# Substitutions in a minibinder against an ISLre2 family transposase

The target is an ISLre2 family transposase from Bacillaceae.

Target sequence: MNIQQHLTTNSLTWKEIELDLFRALQNAFTELFTALLEDIDRQLAETRDKRRYHLKDKRRTTIQTLFGEVTFERNYYLDREQNRYTFCLIPFSV

Starting binder sequence: MEEEIRELSGQLSDKSAERVANKLVENMMPLMPLMKLVAKGDEGLQEREEKIKNIFEDAEKRGKPTKEDVAEVLVNLSEYRQIVRAEQ

The predicted pose of the binder on its target:
């Protein structure tokens, strides 16, 4: 976002400027939080007990945060010890 | 939120932390001047913007971002946005 362009185009009020920033911060937060969750999931896939957790597929998961819904993909496993399907990545909102 | 962000960020390896931190820089650097402008006259926003700026500057001086840098940026970003949202 170019601050000079925003002000030069005569964005009409400080309220409009604040709203644009609010939306940009929301997008930045959700992109970064998604990247965080997906990198943690990648690490869990590498470090997991592979004899216990057999990879089945990826599942799209949506969680609620204070800043809106965050949607990310995480690995879905067969837990051979408990004979049930599970995720290794369990966010605080599960 | 802060506690959950720190817990999740603490699980990152150093390589994953660098990858996430590079994405933080890409998404945040264009916003930093506007965040500073909007923060004028609001001590809470100024504090959060300055902390994020200092984290980026310190990571650059070290030459390597850490998982703690990721956590701190996300925590301060969330608090900055929360203050802006409350003013709407």
């Amino acid at each position: 976002m170019n601050i000079q362009q925003h002000l030069t185009t005569n964005s009409l009020t400080w309220k409009e400027i604040e709203l644009d920033l609010f939306r940009a911060l929301q997008n930045a937060f959700t992109e970064l939080f998604t990247a965080l969750l997906e990198d943690i999931d990648r690490q869990l896939a590498e470090t997991r007990d592979k004899r216990r957790y057999h990879l089945k597929d990826k599942r799209r998961t949506t969680i609620q945060t204070l800043f809106g819904e965050v949607t990310f993909e995480r690995n879905y496993y067969l837990d051979r010890e408990q004979n049930r399907y599970t995720f290794c990545l369990i966010p605080f909102s599960v | 939120m802060e506690e959950e962000i720190r817990e999740l960020s603490g699980q990152l390896s150093d390589k994953s932390a660098e990858r996430v931190a590079n994405k933080l820089v890409e998404n945040m650097m264009p916003l930093m001047p506007l965040m500073k402008l909007v923060a004028k006259g609001d001590e809470g926003l100024q504090e959060r913007e300055e902390k994020i700026k200092n984290i980026f500057e310190d990571a650059e001086k070290r030459g390597k971002p850490t998982k703690e840098d990721v956590a701190e940026v996300l925590v301060n970003l969330s608090e900055y946005r929360q203050i802006v949202r409350a003013e709407q």

Every structure and outcome here is computed, with each verdict resting on how a predicted interface scores and none on a laboratory measurement.

## Asn27Lys

What happens when Asn27, in the binder's second helix, becomes lysine?

Prediction: The effect is strongly positive, and this mutant becomes the running best. Asparagine only grazes target Glu31 and Leu32, whereas lysine lies against both and forms a salt bridge with Glu31. The gain probably comes from pairing that acid while bringing more hydrocarbon to the leucine.

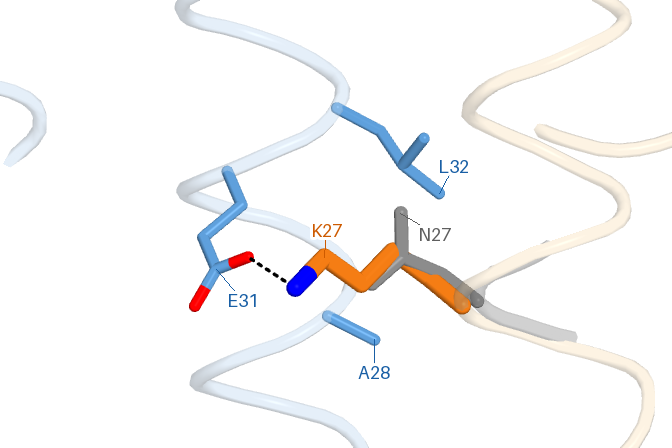
Asn27Lys beside target Ala28, Glu31 and Leu32, with the old side chain in gray, the new one in orange and target residues in blue. Each close-up shows one of several predicted models, with close polar atoms joined by dashes; the text goes by what most predictions agree on, which may be fewer bonds.

## Arg19Asp

How does reversing the charge at binder Arg19, earlier in the same helix, play out?

Prediction: The mutant is far inferior by the score, so arginine stays. Although close to the positive target Arg42, arginine forms a salt bridge with target Asp39. The short aspartate hardly reaches Asp39, and it likely replaces attraction with repulsion.

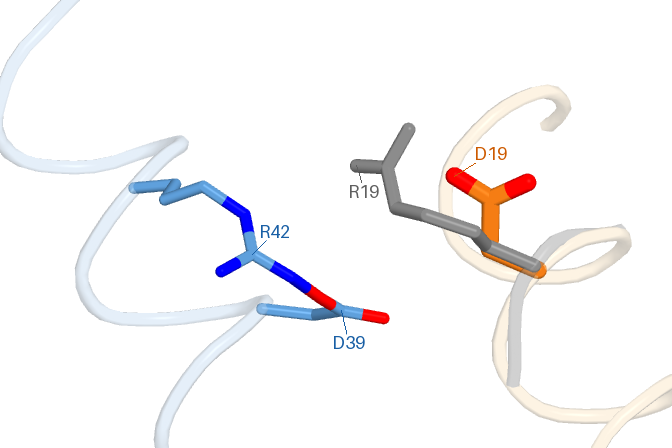
Arg19Asp with target Asp39 and Arg42.

## Leu12Val

What does valine do in place of Leu12, in the loop between the binder's first two helices?

Prediction: It has a large negative effect and is dropped. Leucine rests against target Leu36, and the shorter valine may be unable to fill that space. The mutant cannot be placed reliably on the target, however, so there are no new contacts to test that explanation against.

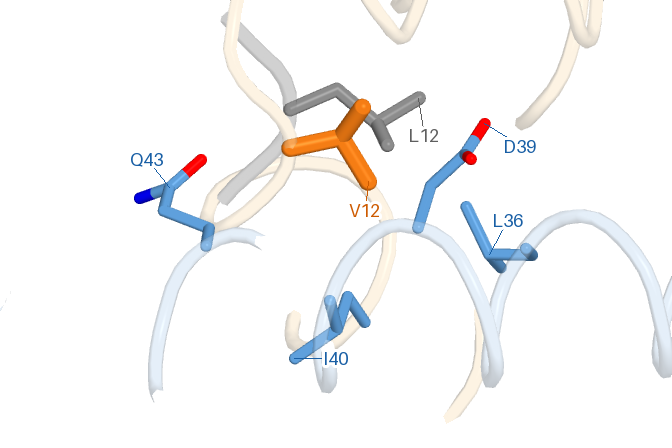
Leu12Val with target Leu36, Asp39, Ile40 and Gln43.

## Ser13Asn

Next door in that loop, how does asparagine compare with Ser13?

Prediction: Asparagine is superior by the score and joins Lys27 in the running best. Both serine and asparagine hydrogen-bond to target Gln43 through backbone and side chain. Asparagine also nestles against Gln43, which suggests that it adds packing without sacrificing the polar contacts.

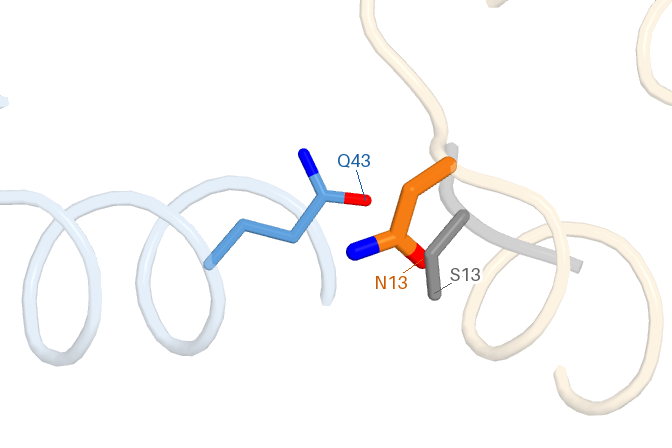
Ser13Asn with target Gln43.

## Glu87Arg

What follows from turning Glu87, at the end of the binder's fourth helix, into arginine?

Prediction: The effect is neutral, and glutamate is retained. Glutamate has no consistent partner on the target, while arginine forms a salt bridge with target Glu18. An ion pair so near the binder's terminus may be too mobile or exposed to contribute much.

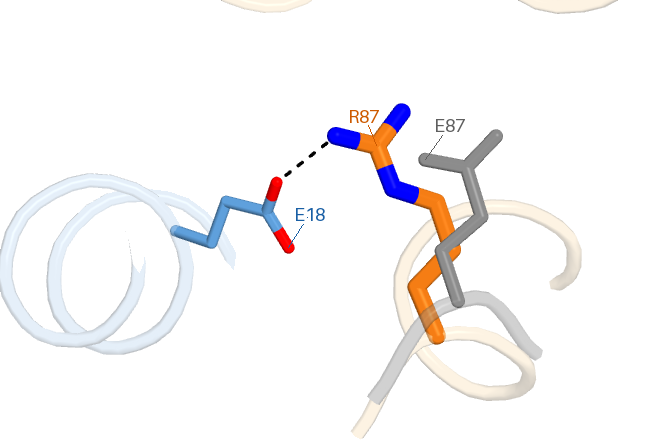
Glu87Arg with target Glu18.

## Met28Ile

Does it matter if Met28, in the binder's second helix, becomes the branched isoleucine?

Prediction: The score is essentially unchanged, so methionine stays. Either side chain covers target Leu32. Elsewhere, binder Met1 gains contact with target Leu66, while binder Leu34 and Leu77 lose target Ile3 and Phe29, respectively. Both hydrophobic shapes seem adequate here.

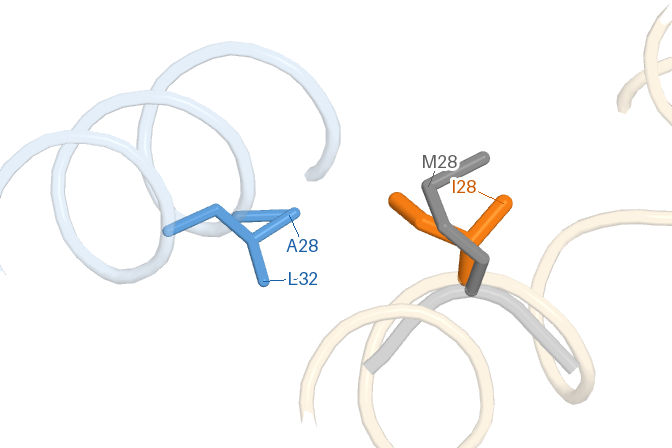
Met28Ile with target Ala28 and Leu32.

## Leu24Phe

One helical turn earlier, what does an aromatic ring do in place of binder Leu24?

Prediction: The mutant ties with the running best and is set aside. Like leucine, phenylalanine meets target Leu32, so the larger side chain finds no additional partner. Binder Val20 picks up target Leu36, but other packing contacts along the helix fall away.

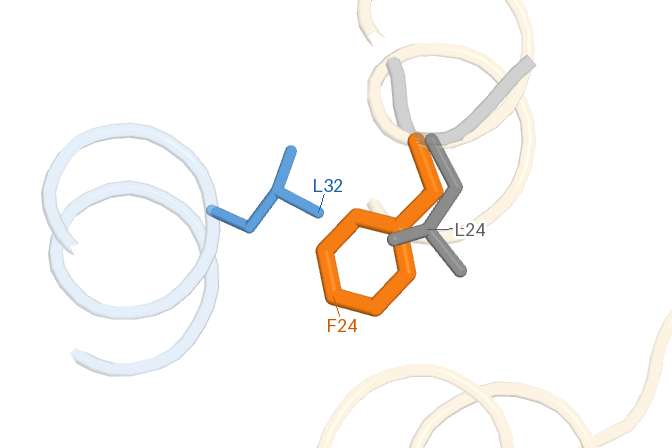
Leu24Phe with target Leu32.

## Arg81Ile

How does the design respond when Arg81, in the binder's fourth helix, becomes isoleucine?

Prediction: The predicted effect is positive, and Ile81 is carried forward. Arginine lies among target Phe22, Leu25, Gln26 and Phe67, with a hydrogen bond to Gln26. Isoleucine gives up that bond, keeps those neighbors and adds target Phe29.

This largely nonpolar patch probably suits a hydrocarbon better than a charged group, which is costly to pull out of water. Other changes may contribute, including a hydrogen bond gained between binder Arg85 and the backbone of target Leu66.

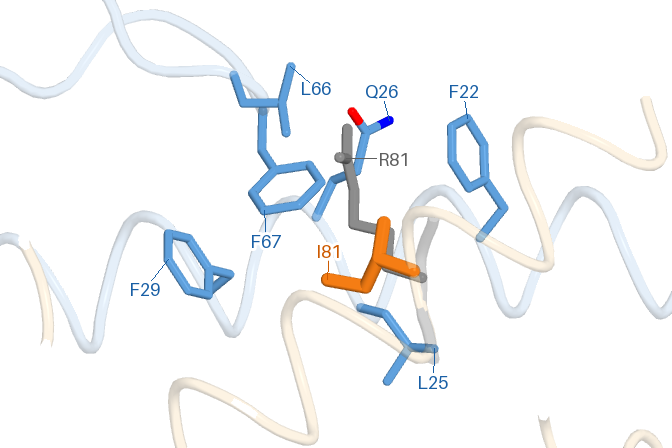
Arg81Ile with target Phe22, Leu25, Gln26, Phe29, Leu66 and Phe67.

## Val84Tyr

A turn farther along, what comes of enlarging binder Val84 to tyrosine?

Prediction: The substitution makes no clear difference and is not kept. Tyrosine preserves valine's contact with target Phe22 and adds packing and a hydrogen bond with target Glu18. Binder Gln88 also bonds to target Lys15, but binder Ile81 loses target Phe29, possibly offsetting the gains.

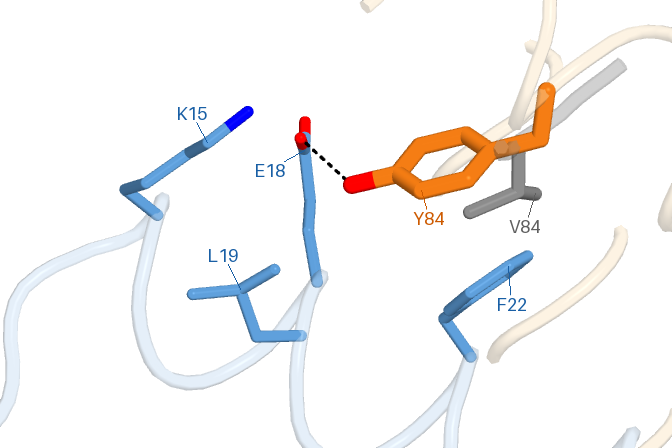
Val84Tyr with target Lys15, Glu18, Leu19 and Phe22.

## Gln82Asn

What if Gln82, also in the binder's fourth helix, is shortened to asparagine?

Prediction: The two are level by the score, and glutamine remains. Each sits against target Phe67, so that contact apparently tolerates either length. A new contact between binder Met1 and target Phe33 brings no evident benefit.

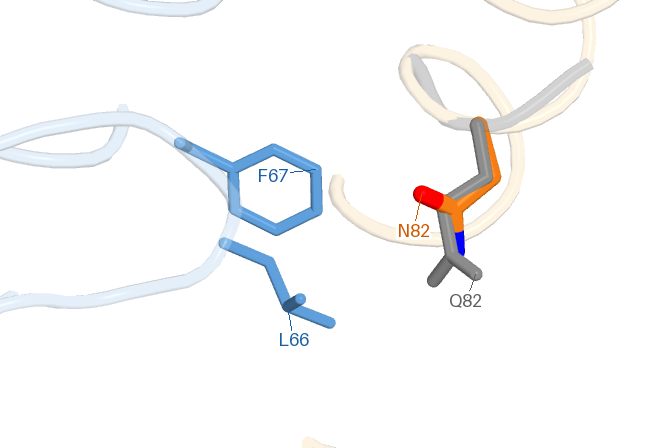
Gln82Asn with target Leu66 and Phe67.

## Leu34Ala

Back in the binder's second helix, what is the effect of alanine in place of Leu34?

Prediction: It is neutral, leaving the running best as it is. Leucine touches target Met1, Ile3 and Leu21, while alanine only brushes the last two. The contacts do not explain why losing this packing costs so little.

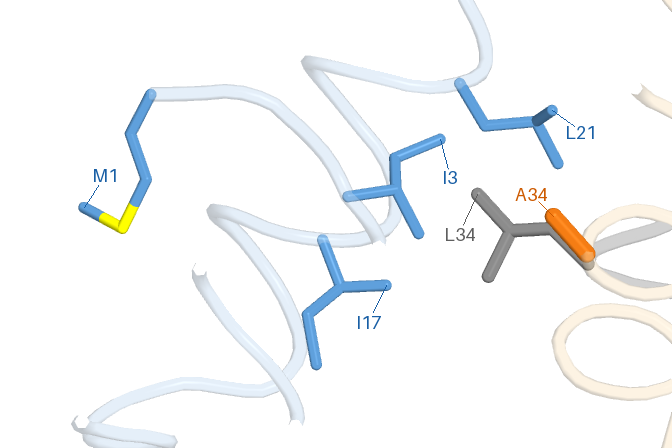
Leu34Ala with target Met1, Ile3, Ile17 and Leu21.

## Ser78Ala

What comes of swapping Ser78, in the binder's fourth helix, for alanine?

Prediction: The mutant roughly matches the running best, so serine is retained. Both small side chains rest against target Phe67. Alanine lacks only serine's hydroxyl, which suggests that this group neither helps nor hinders much here.

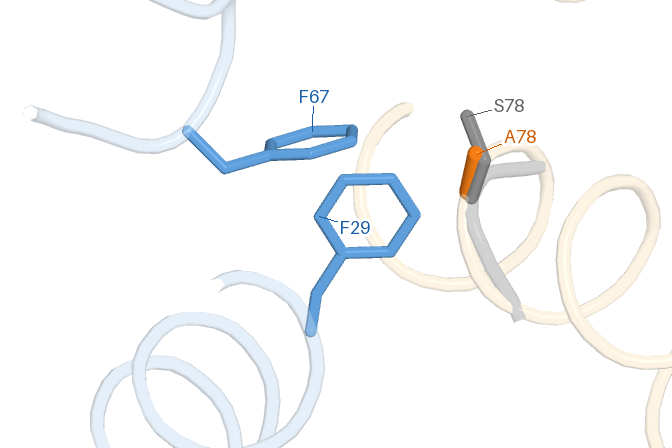
Ser78Ala with target Phe29 and Phe67.

## Leu31Tyr

How does tyrosine fare at Leu31, in the binder's second helix?

Prediction: It scores on a par with leucine, which stays. Tyrosine holds on to target Ala24 and Leu25 and extends to Ile3. Meanwhile, binder Lys23 trades packing against target Leu32 for a salt bridge with target Asp39, and binder Lys27 reaches target Ala28. Leucine may already supply the contacts that count here.

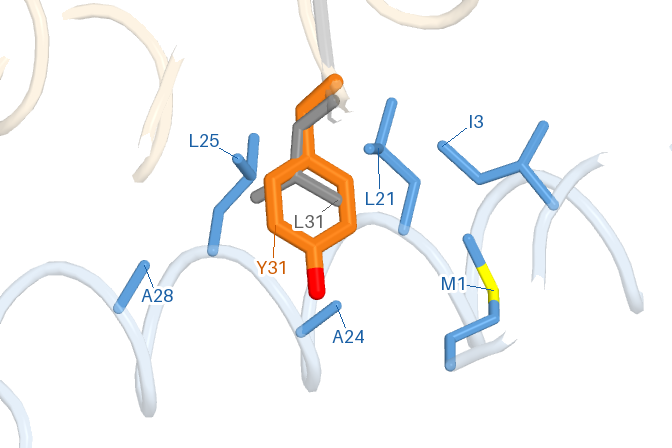
Leu31Tyr with target Met1, Ile3, Leu21, Ala24, Leu25 and Ala28.

## Glu4Trp

What happens when tryptophan replaces Glu4 in the binder's first helix?

Prediction: The score barely moves, and the substitution is not adopted. Glutamate contacts only target Phe92. Tryptophan also spreads over target Phe33, Ile63 and Thr65 and hydrogen-bonds to the backbone of target Pro91. Why this broader footprint earns nothing is unclear from the contacts.

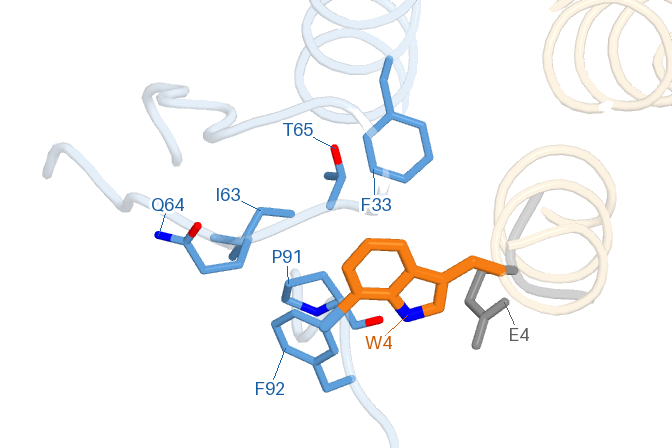
Glu4Trp with target Phe33, Ile63, Gln64, Thr65, Pro91 and Phe92.

## Lys27Val

Returning to binder position 27, how does valine compare with lysine?

Prediction: The effect is neutral, so lysine is kept. Valine lies against target Ala28 and Leu32 but cannot form a salt bridge with target Glu31. Binder Lys23, one turn away, takes over that pairing. Both designs thus cover Leu32 and give Glu31 a partner, which may explain why they perform alike despite some packing lost elsewhere.

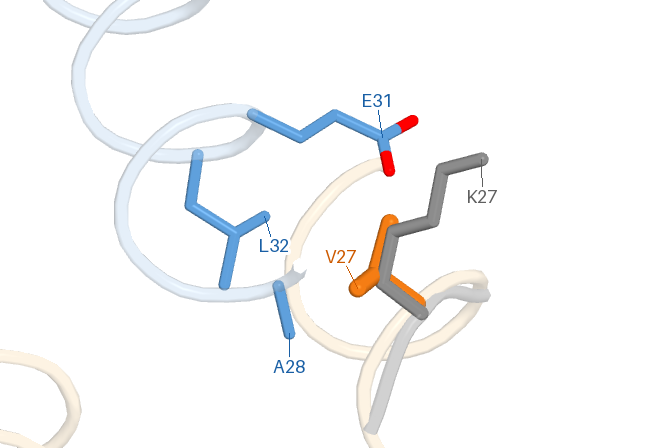
Lys27Val with target Ala28, Glu31 and Leu32.

## Ile5Phe

What does phenylalanine do in place of Ile5, in the binder's first helix?

Prediction: This mutant is inferior by the score, and isoleucine stays. The ring keeps isoleucine's contact with target Phe29 and adds target Phe33. However, binder Leu74 loses target Leu32, and binder Ile81 loses target Gln26 and Phe29. The extra bulk may keep the fourth helix from seating as closely.

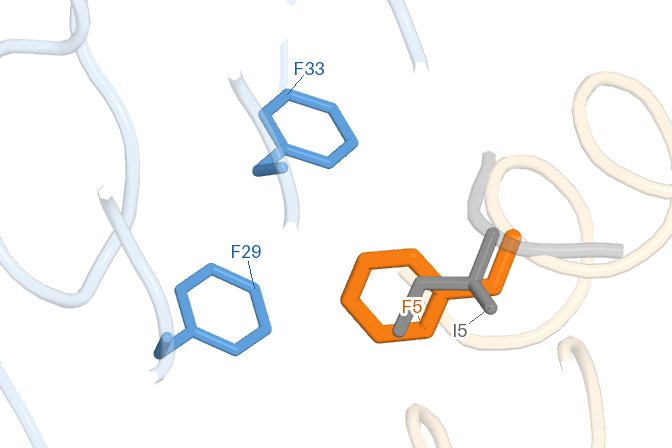
Ile5Phe with target Phe29 and Phe33.

## The final design: Ser13Asn, Asn27Lys and Arg81Ile

The best design of the series combines these three substitutions. It is far superior to the start by the score, and its interface is predicted with confidence.

Final binder sequence: MEEEIRELSGQLNDKSAERVANKLVEKMMPLMPLMKLVAKGDEGLQEREEKIKNIFEDAEKRGKPTKEDVAEVLVNLSEYIQIVRAEQ

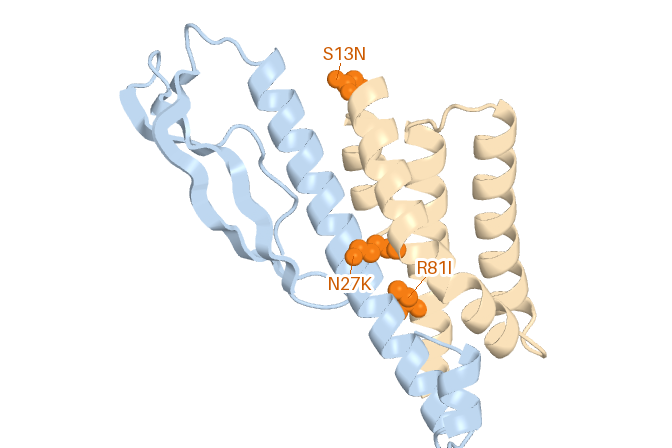
The whole final complex, with the target in pale blue, the binder in pale orange and the side chains of Asn13, Lys27 and Ile81 as orange spheres.

## What this target wants from a binder

The predictions favor nonpolar side chains along the target's hydrophobic helical face. Binder Leu8 covers target Phe33, Leu36, Leu37 and Ile40, and binder position 12 prefers leucine to valine beside target Leu36. At binder position 81, isoleucine suits the patch around target Phe22, Leu25, Phe29 and Phe67 better than arginine does.

Among polar contacts, they favor binder Arg19 opposite target Asp39, binder Asn13 against target Gln43, and a lysine within reach of target Glu31, supplied from binder position 27 or 23. Binder positions 4, 24, 28, 31, 34, 78, 82, 84 and 87 tolerate the alternatives tried, with no predicted gain even where contacts are added.

The predictions argue against an acid at binder position 19, a shortened side chain at 12 and a bulky ring at 5, where extra local packing appears to come at the expense of the fourth helix.